Client: The target is the helicase ATP-binding domain of the dengue virus type 1 genome polyprotein: DEVFKKRNLTIMDLHPGSGKTRRYLPAIVREAIKRKLRTLILAPTRVVASEMAEALKGMPIRYQTTAVKSEHTGREIVDLMCHATFTMRLLSPVRVPNYNMIIMDEAHFTDPASIAARGYISTRVGMGEAAAIFMTATPPGSVEAFPQSNAVIQDEE

The starting design is a minibinder: SEEERKRREEMLKFYARTISEGLREVLKEMSGDKMSEEEIDERIDEVLRQQLRSFYEKFGKELRENQ

Folding the sequences together gives this model.
């Protein structure tokens, strides 16, 4: 319940292979859809986006990446794209949707586009406009990197 | 509390500066250094105003004055 509350930033500090894409992501997305939250999923690479698509098969997701072949009804409230795609949209003349829930995989990435996206998300959460989940396998000091975090979910594996 | 509110405001400014730093590097990469620092600053301000309107309206003037 707290994960979906506005102003809430959750860090999922899970090792690779822990099932974050196979177990946790579908459960989070299913609940976000049930709560009717306009949701953004950010994948670090096209390969990860494809893996997410397989895990989310059958769910109404708007894939905004050429890595995933999809047909959309137009009623999807969950968007999925890569970090860089999102940052380029922030730079575009069109305002991005006001996402209520944002899930960012590999939130610790230091590429400039990933840094910008993370900063945008953190700001929206701090303004009380969205809830977010940052998924990472090796956070660089989770509290220091994500000072707004209200919860940390960890896996020692 | 008032201390909690002030801490949150400083964290928001920190995150906005993080956005600005990331966008600056992206714009430099895209433009091949053809944009001046002033042009980059103006573009970042426009992005903040467009994409983070509530934040921009509350803190945007203060951020510009402190740069």
């Amino acid at each position: 319940d707290e994960v979906f509350k506005k102003r809430n930033l959750t860090i999922m500090d899970l090792h690779p292979g822990s099932g974050k894409t196979r177990r946790y992501l579908p459960a989070i997305v299913r609940e976000a859809i049930k709560r009717k939250l306009r949701t953004l999923i950010l994948a670090p690479t096209r390969v990860v986006a494809s893996e997410m698509a397989e895990a989310l098969k059958g769910m109404p997701i708007r894939y905004q990446t050429t890595a995933v072949k999809s047909e959309h009804t137009g009623r999807e409230i969950v968007d999925l794209m890569c970090h860089a795609t999102f940052t380029m949209r922030l730079l575009s003349p069109v305002r991005v949707p006001n996402y209520n829930m944002i899930i960012m995989d590999e939130a610790h990435f230091t590429d400039p586009a990933s840094i910008a996206a993370r900063g945008y998300i953190s700001t929206r959460v701090g303004m009380g406009e969205a809830a977010a989940i940052f998924m990472t396998a090796t956070p660089p000091g989770s509290v220091e990197a994500f000072p707004q975090s209200n919860a940390v979910i960890q896996d020692e594996e | 509390s008032e201390e909690e509110r002030k801490r949150r405001e400083e964290m928001l400014k920190f995150y906005a500066r993080t956005i600005s730093e990331g966008l600056r590097e992206v714009l430099k990469e895209m433009s091949g250094d053809k944009m001046s620092e002033e042009e980059i600053d103006e573009r970042i301000d426009e992005v903040l105003r467009q994409q983070l309107r509530s934040f921009y309206e509350k803190f945007g003037k203060e951020l510009r004055e402190n740069q």

Consultant: Every structure and binding change here comes from a computer prediction for each variant, not from measurement.

Client: For the first step, true or false: the M30L/F59N binder would outperform the starting design.

Consultant: False, it is predicted to underperform. Leu30 packs against the target's Met88, as Met30 does, and Asn59 only grazes the target's Met127, like Phe59 before it. These contacts don't explain the decline. The starting design remains the incumbent, the best so far, on which each step builds.

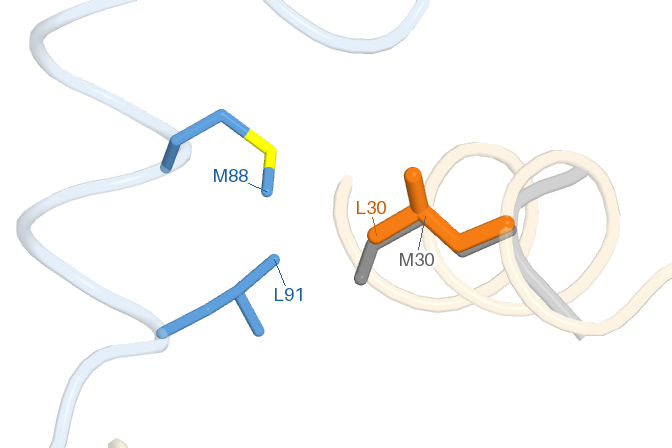
M30L beside target Met88 and Leu91, with the old side chain gray, the new one orange and target residues blue. In every panel, a dashed line is a polar contact in that particular model; the text counts only contacts that most of the models share.

Client: What happens to binding when the binder carries L23Y/L27F/R43Q?

Consultant: Predicted binding deteriorates sharply, and no reliable docked position emerges. In the incumbent, all three positions meet the target's Leu91: Leu23 and Leu27 pack against it, and Arg43 hydrogen-bonds to its backbone. Two aromatic rings may crowd this spot, while the shorter glutamine may fall short of the backbone.

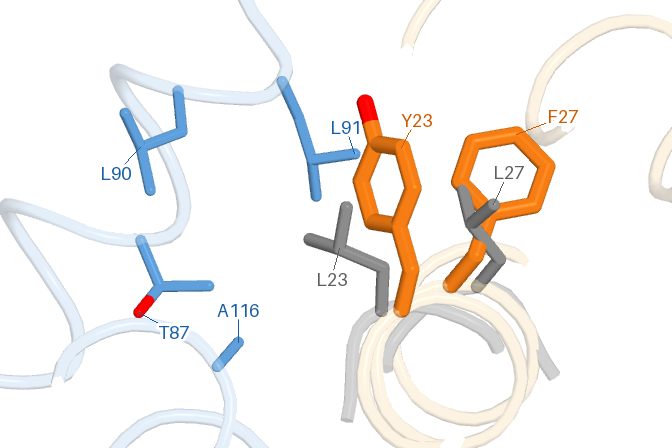
L23Y and L27F laid onto the incumbent's pose, near target Thr87, Leu90, Leu91 and Ala116.

Client: Say we engineer in R8F/L12A. Gain, loss or no real change?

Consultant: A large predicted loss, leaving the binder's placement uncertain. Phenylalanine removes the positive charge of Arg8 from beside the target's Arg7, which looks helpful. But Leu12, in the first helix, covers the target's Thr123, Gly126 and Met127, and alanine is probably too small to replace that packing.

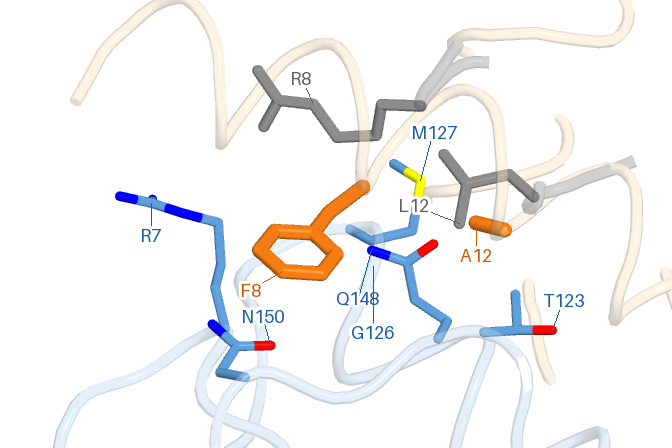
R8F and L12A with target Arg7, Thr123, Gly126 and Met127.

Client: Would T18M/Q51N/F55W strengthen the binder's grip?

Consultant: No, the modelled grip weakens. Met18 packs on the target's Ile115 and Gly119, which Thr18 only brushes, and Trp55 keeps Phe55's contacts with target Thr123 and Met127. However, Gln51 in the second helix hydrogen-bonds to the target backbone at Leu90, Val94 and Val96, and the shorter Asn51 misses Val94. The binder's Gln50 also loses its bonds to target Pro93 and Val94. I suspect this thinner network outweighs the new contacts.

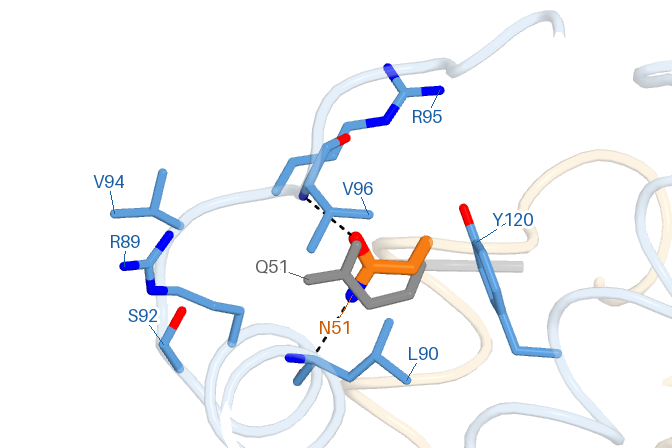
Q51N with target Leu90, Val94, Arg95 and Val96.

Client: True or false: A16G/E29P would bind better than the incumbent.

Consultant: False, it is expected to bind less well. Ala16 and Glu29 lie at the fringe, skimming target Thr123 and Pro112 respectively. Gly16 still skims, while Pro29 makes no lasting contact. Glycine and proline can both destabilize a helix, which might explain why the binder's Leu12 also loses its packing on target Thr123.

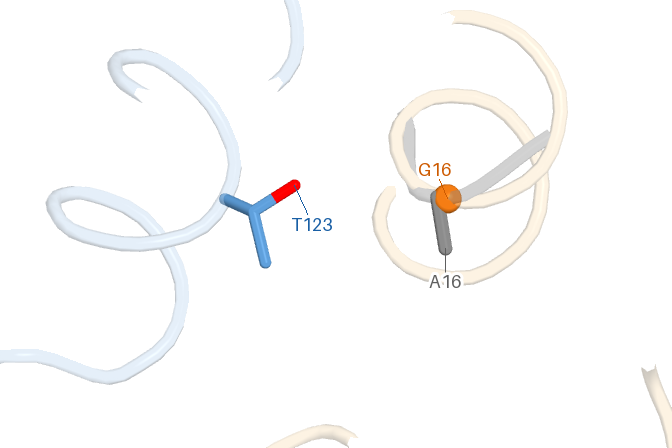
A16G next to target Thr123.

Client: How does binding respond to Y15R/M30T/Q51V?

Consultant: It probably deteriorates badly, with no trustworthy model of the complex. The incumbent's Tyr15 lies against target Ser122, Thr123, Pro147 and Gln148, and its Met30 against target Met88. Valine at 51 has no polar side-chain atoms to reproduce glutamine's hydrogen bonds. That is a plausible cause, though three contact sites change at once.

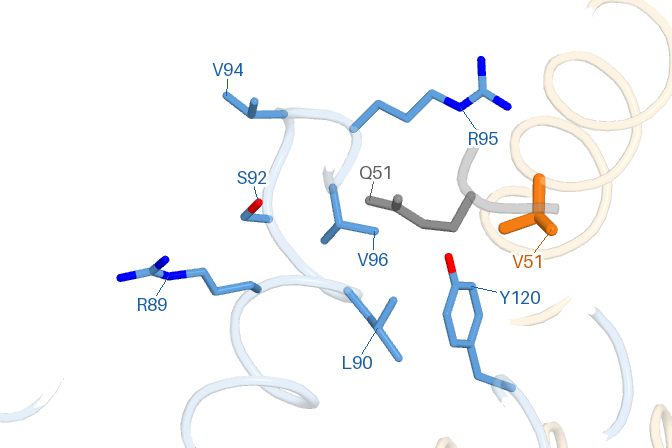
Q51V laid onto the incumbent's pose, near target Leu90, Val94 and Val96.

Client: Suppose we introduce R8W/I19L/V26S. Gain, loss or neither?

Consultant: A heavy computed loss, and the binder finds no convincing position. Val26 normally rests on the target's Pro112 and Ala113, a nonpolar patch that a small polar serine may suit poorly. Leucine also reshapes the side chain at 19, which meets target Gly119 and Tyr120, and tryptophan puts bulk near target Arg7. Any of these could contribute.

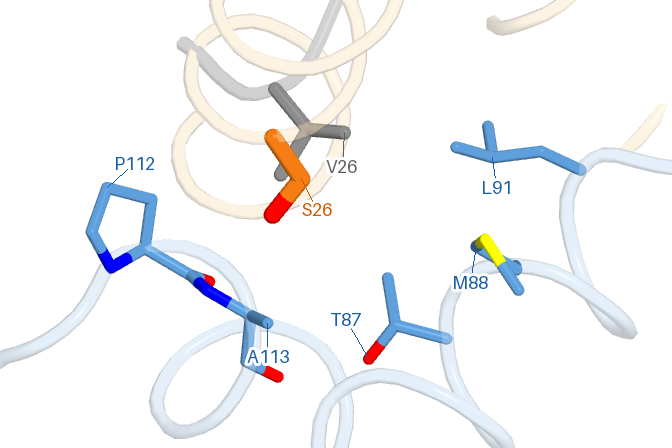
V26S with target Pro112 and Ala113.

Client: Would Y15M/V47L tighten the hold?

Consultant: No, the predicted hold is far weaker, with no dependable binding arrangement. Methionine gives up Tyr15's ring and its hydrogen bond to the target's Gln148 backbone. Leucine enlarges Val47, which already touches target Leu91. Crowding there is possible, but this step cannot separate the two effects.

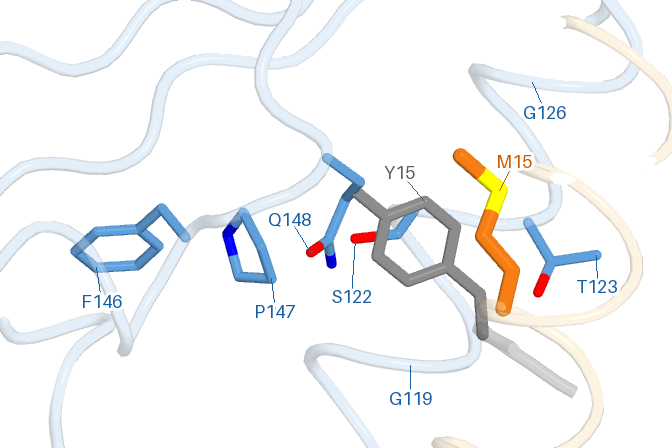
Y15M with target Ser122, Thr123, Pro147 and Gln148.

Client: True or false: L12F/L27N/R43H would beat the incumbent.

Consultant: False, it is predicted to fall far behind, and its docking is unresolved. Asparagine puts a polar group where Leu27 meets the target's hydrophobic Leu91, and histidine lacks Arg43's reach toward that residue's backbone. Phenylalanine may also be too bulky for Leu12's place against target Gly126 and Met127.

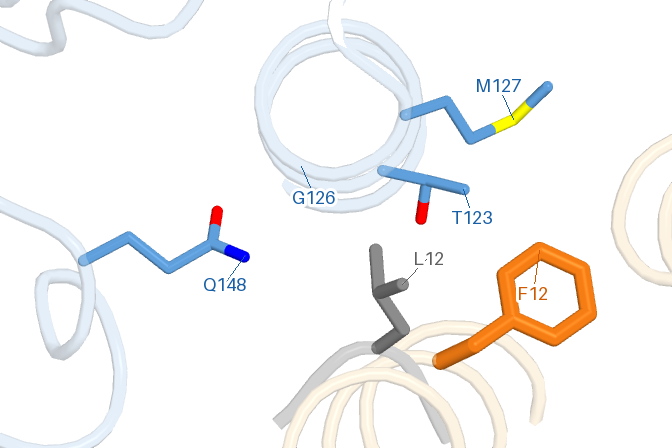
L12F with target Thr123, Gly126 and Met127.

Client: What does L12I/Q50R do to binding?

Consultant: Binding probably improves, so this becomes the incumbent. Gln50 hydrogen-bonds to the target backbone at Ser92, Pro93 and Val94. Arg50 instead bonds at Leu90, Leu91 and Ser92, where a helix ends, and packs on Pro93 and Arg95. Arginine's long, donor-rich side chain should suit the free carbonyls at a helix end. Ile12 keeps target Gly126 and Met127 but lets go of Thr123, and the binder's Thr18 settles onto target Ile115 and Gly119. Neither substitution is tested alone, so the credit stays with the pair.

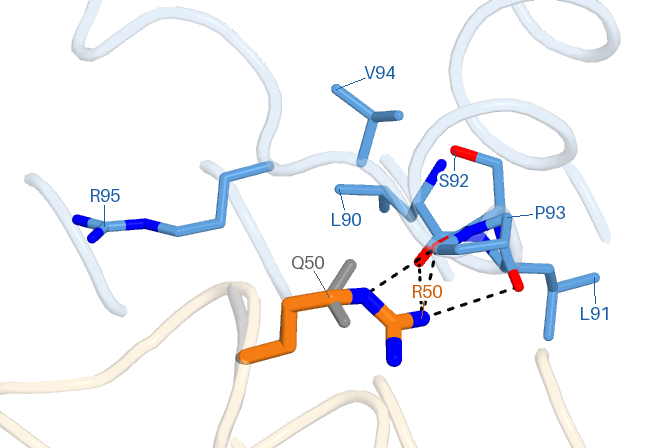
Q50R with target Leu90, Leu91, Ser92, Pro93 and Arg95.

Client: Say we add I19D/Q51Y/R53D to that. Gain, loss or no real change?

Consultant: A steep predicted loss, without a credible docked structure. Asp53 could in principle attract the target's Arg95, which Arg53 should repel. But Asp19 brings a charge into the packing against target Gly119 and Tyr120, and a bulky Tyr51 is unlikely to recreate glutamine's bonds to the target backbone.

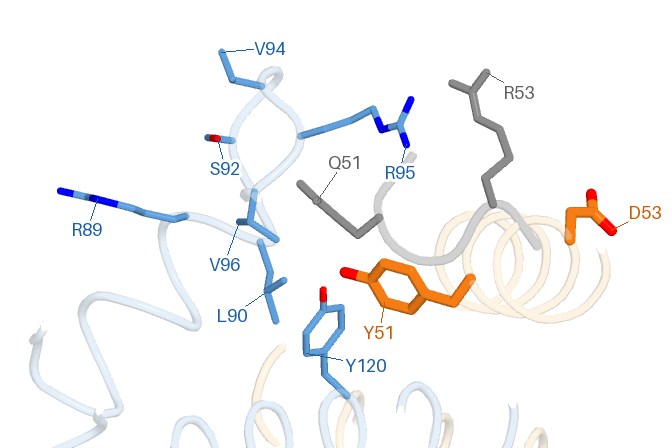
Q51Y and R53D laid onto the incumbent's pose, near target Leu90, Val94, Arg95 and Val96.

Client: Would Y15P/T18Q give a firmer grip?

Consultant: No, the computed grip loosens. Pro15 keeps contact with target Ser122 and adds Gly119, but loses Tyr15's packing and hydrogen bond with target Gln148. Gln18 only brushes target Ile115 and Ala116, whereas Thr18 packs on Ile115 and Gly119. Either loss might matter, so this doesn't single out proline.

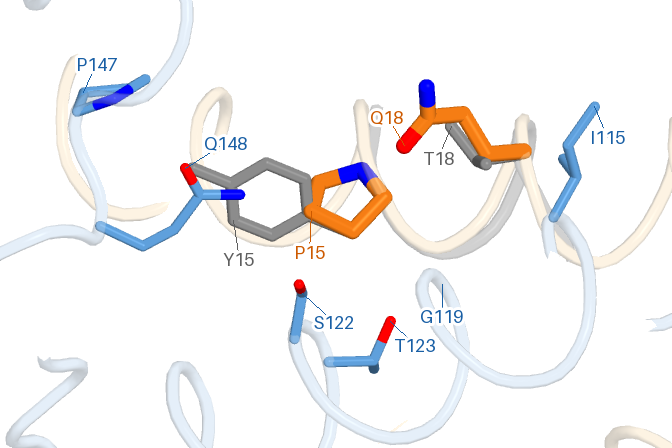
Y15P and T18Q with target Ile115, Gly119, Ser122 and Gln148.

Client: True or false: I12P/E29Q/S54Q would outdo the incumbent.

Consultant: False, it is predicted to do worse. Pro12 retains the contacts with target Gly126 and Met127, and Gln29 stays peripheral. In the third helix, Gln54 trades Ser54's hydrogen bond to target Glu129 for packing on Glu129 and Met127. Some packing even appears elsewhere, so the contacts give no clear explanation. Proline may strain the first helix.

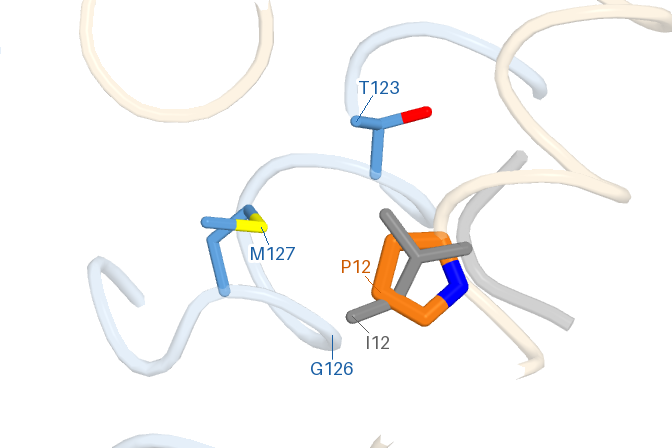
I12P with target Thr123, Gly126 and Met127.

Client: What happens with I12V/L27A/L52N?

Consultant: Modelled binding drops severely, and the complex can't be placed with any certainty. Each substitution removes hydrophobic surface: Ile12 meets target Gly126 and Met127, Leu27 meets Leu91, and Leu52, in a binder loop, meets target Tyr120, Thr123 and Arg124. Together they probably strip away too much packing.

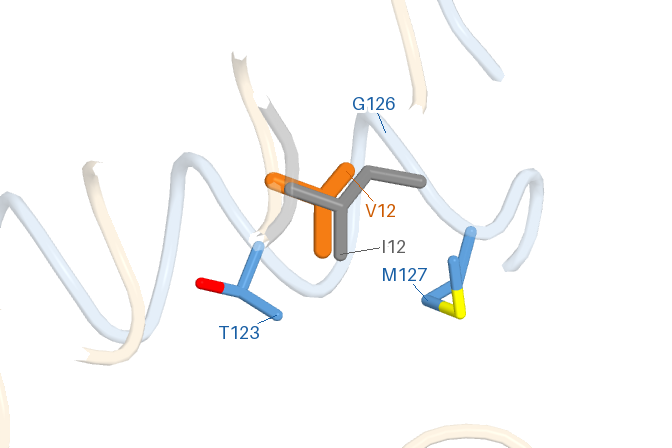
I12V with target Thr123, Gly126 and Met127.

Client: Say we build in F14A/Y15P/I19F. Gain, loss or neither?

Consultant: A predicted gain, making this the new incumbent. Phe19 keeps Ile19's contacts with target Gly119 and Tyr120 and extends to Leu90 and Ala116, so its ring appears to fill the space between two target helices. Position 14 has no steady target contact before or after, and Pro15 packs only on target Ser122, giving up Gln148. Since Y15P also appears in a variant that fares worse, Phe19 is the likeliest contributor, though it isn't isolated. Tyr15 is evidently dispensable in this setting.

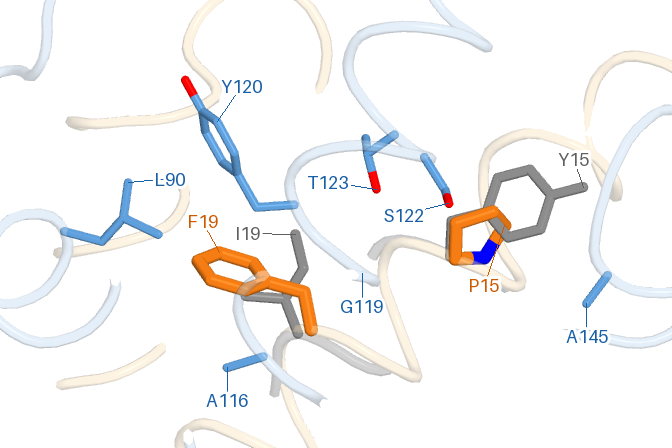
Y15P and I19F with target Leu90, Ala116, Gly119, Tyr120 and Ser122.

Client: Would R43K/S54D strengthen binding?

Consultant: No, predicted binding stays roughly where it is, and the incumbent stands. Lys43, also long and positive, preserves Arg43's hydrogen bond to the target's Leu91 backbone. Asp54 replaces Ser54's hydrogen bond with a negative charge near target Glu129. That looks unfavorable, so the tie suggests this contact carries little weight, unless lysine compensates.

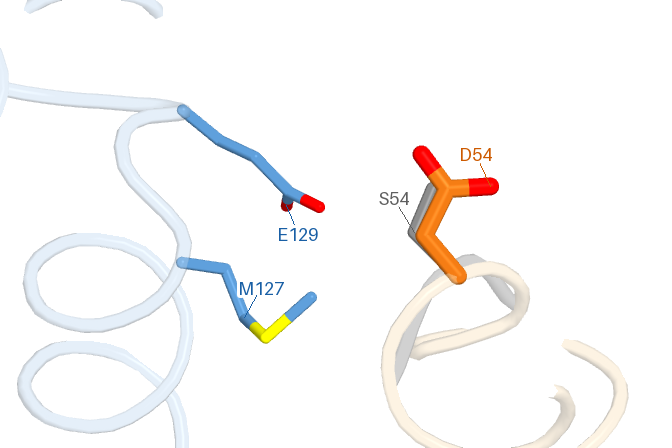
S54D with target Met127 and Glu129.

Client: True or false: P15I/G22S/L23M would outperform the incumbent.

Consultant: False, it is expected to underperform. Ile15 adds contact with target Gly119, and Ser22 packs on target Ile115 and Ala116, which Gly22 hardly reaches. Met23 keeps target Leu91 but swaps Ala116 for Thr87 and Leu90. Meanwhile the binder's Phe19 loses target Leu90, Thr18 loses Gly119, and Ala16 loses its backbone hydrogen bond to Thr123. The added bulk may nudge the first helix out of its close fit.

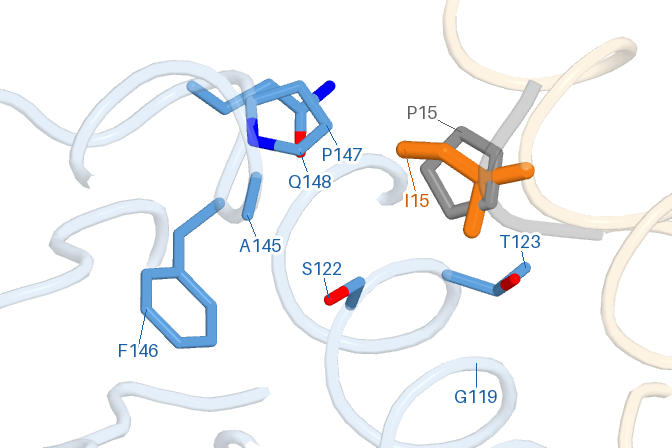
P15I with target Gly119, Ser122 and Thr123.

Client: Which design comes out best overall?

Consultant: The one carrying L12I/F14A/Y15P/I19F/Q50R. It has a confidently modelled interface and is predicted to bind far better than the starting design: SEEERKRREEMIKAPARTFSEGLREVLKEMSGDKMSEEEIDERIDEVLRRQLRSFYEKFGKELRENQ

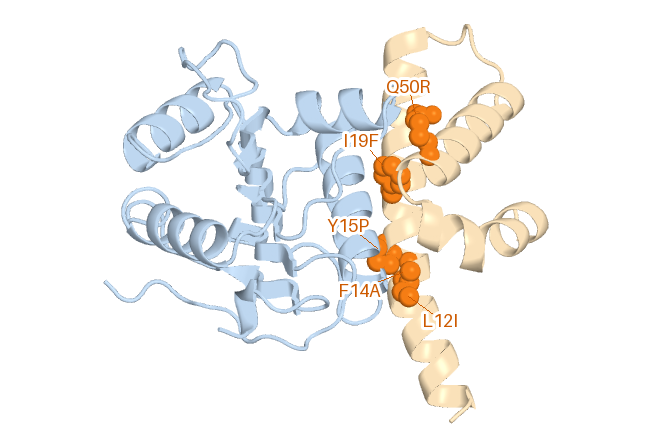
The whole final complex, with the target pale blue, the binder pale orange and side chains that differ from the start as orange spheres.

Client: What does this target want from a binder?

Consultant: The predictions favor close hydrophobic packing on its helices. Binder Phe19 spans target Leu90, Ala116, Gly119 and Tyr120, while Leu23, Leu27 and Val47 surround target Leu91. Binder Val26 covers target Pro112 and Ala113, Met30 meets Met88, and Ile12, Leu52 and Phe55 cover the surface from target Tyr120 to Met127.

They also favor long hydrogen-bond donors facing the target backbone from Leu90 to Val96: arginine at binder position 50, glutamine at 51, and arginine or lysine at 43. Position 15 needs no aromatic ring when Ala14 and Phe19 are present, and 54 seems tolerant.

They argue against shrinking the hydrophobic contacts or making them polar, putting aromatic rings at 23 and 27, and replacing Gln51. Helix-breaking residues call for caution, although the best design contains Pro15. Because every step combines substitutions, these preferences for individual positions remain inferences.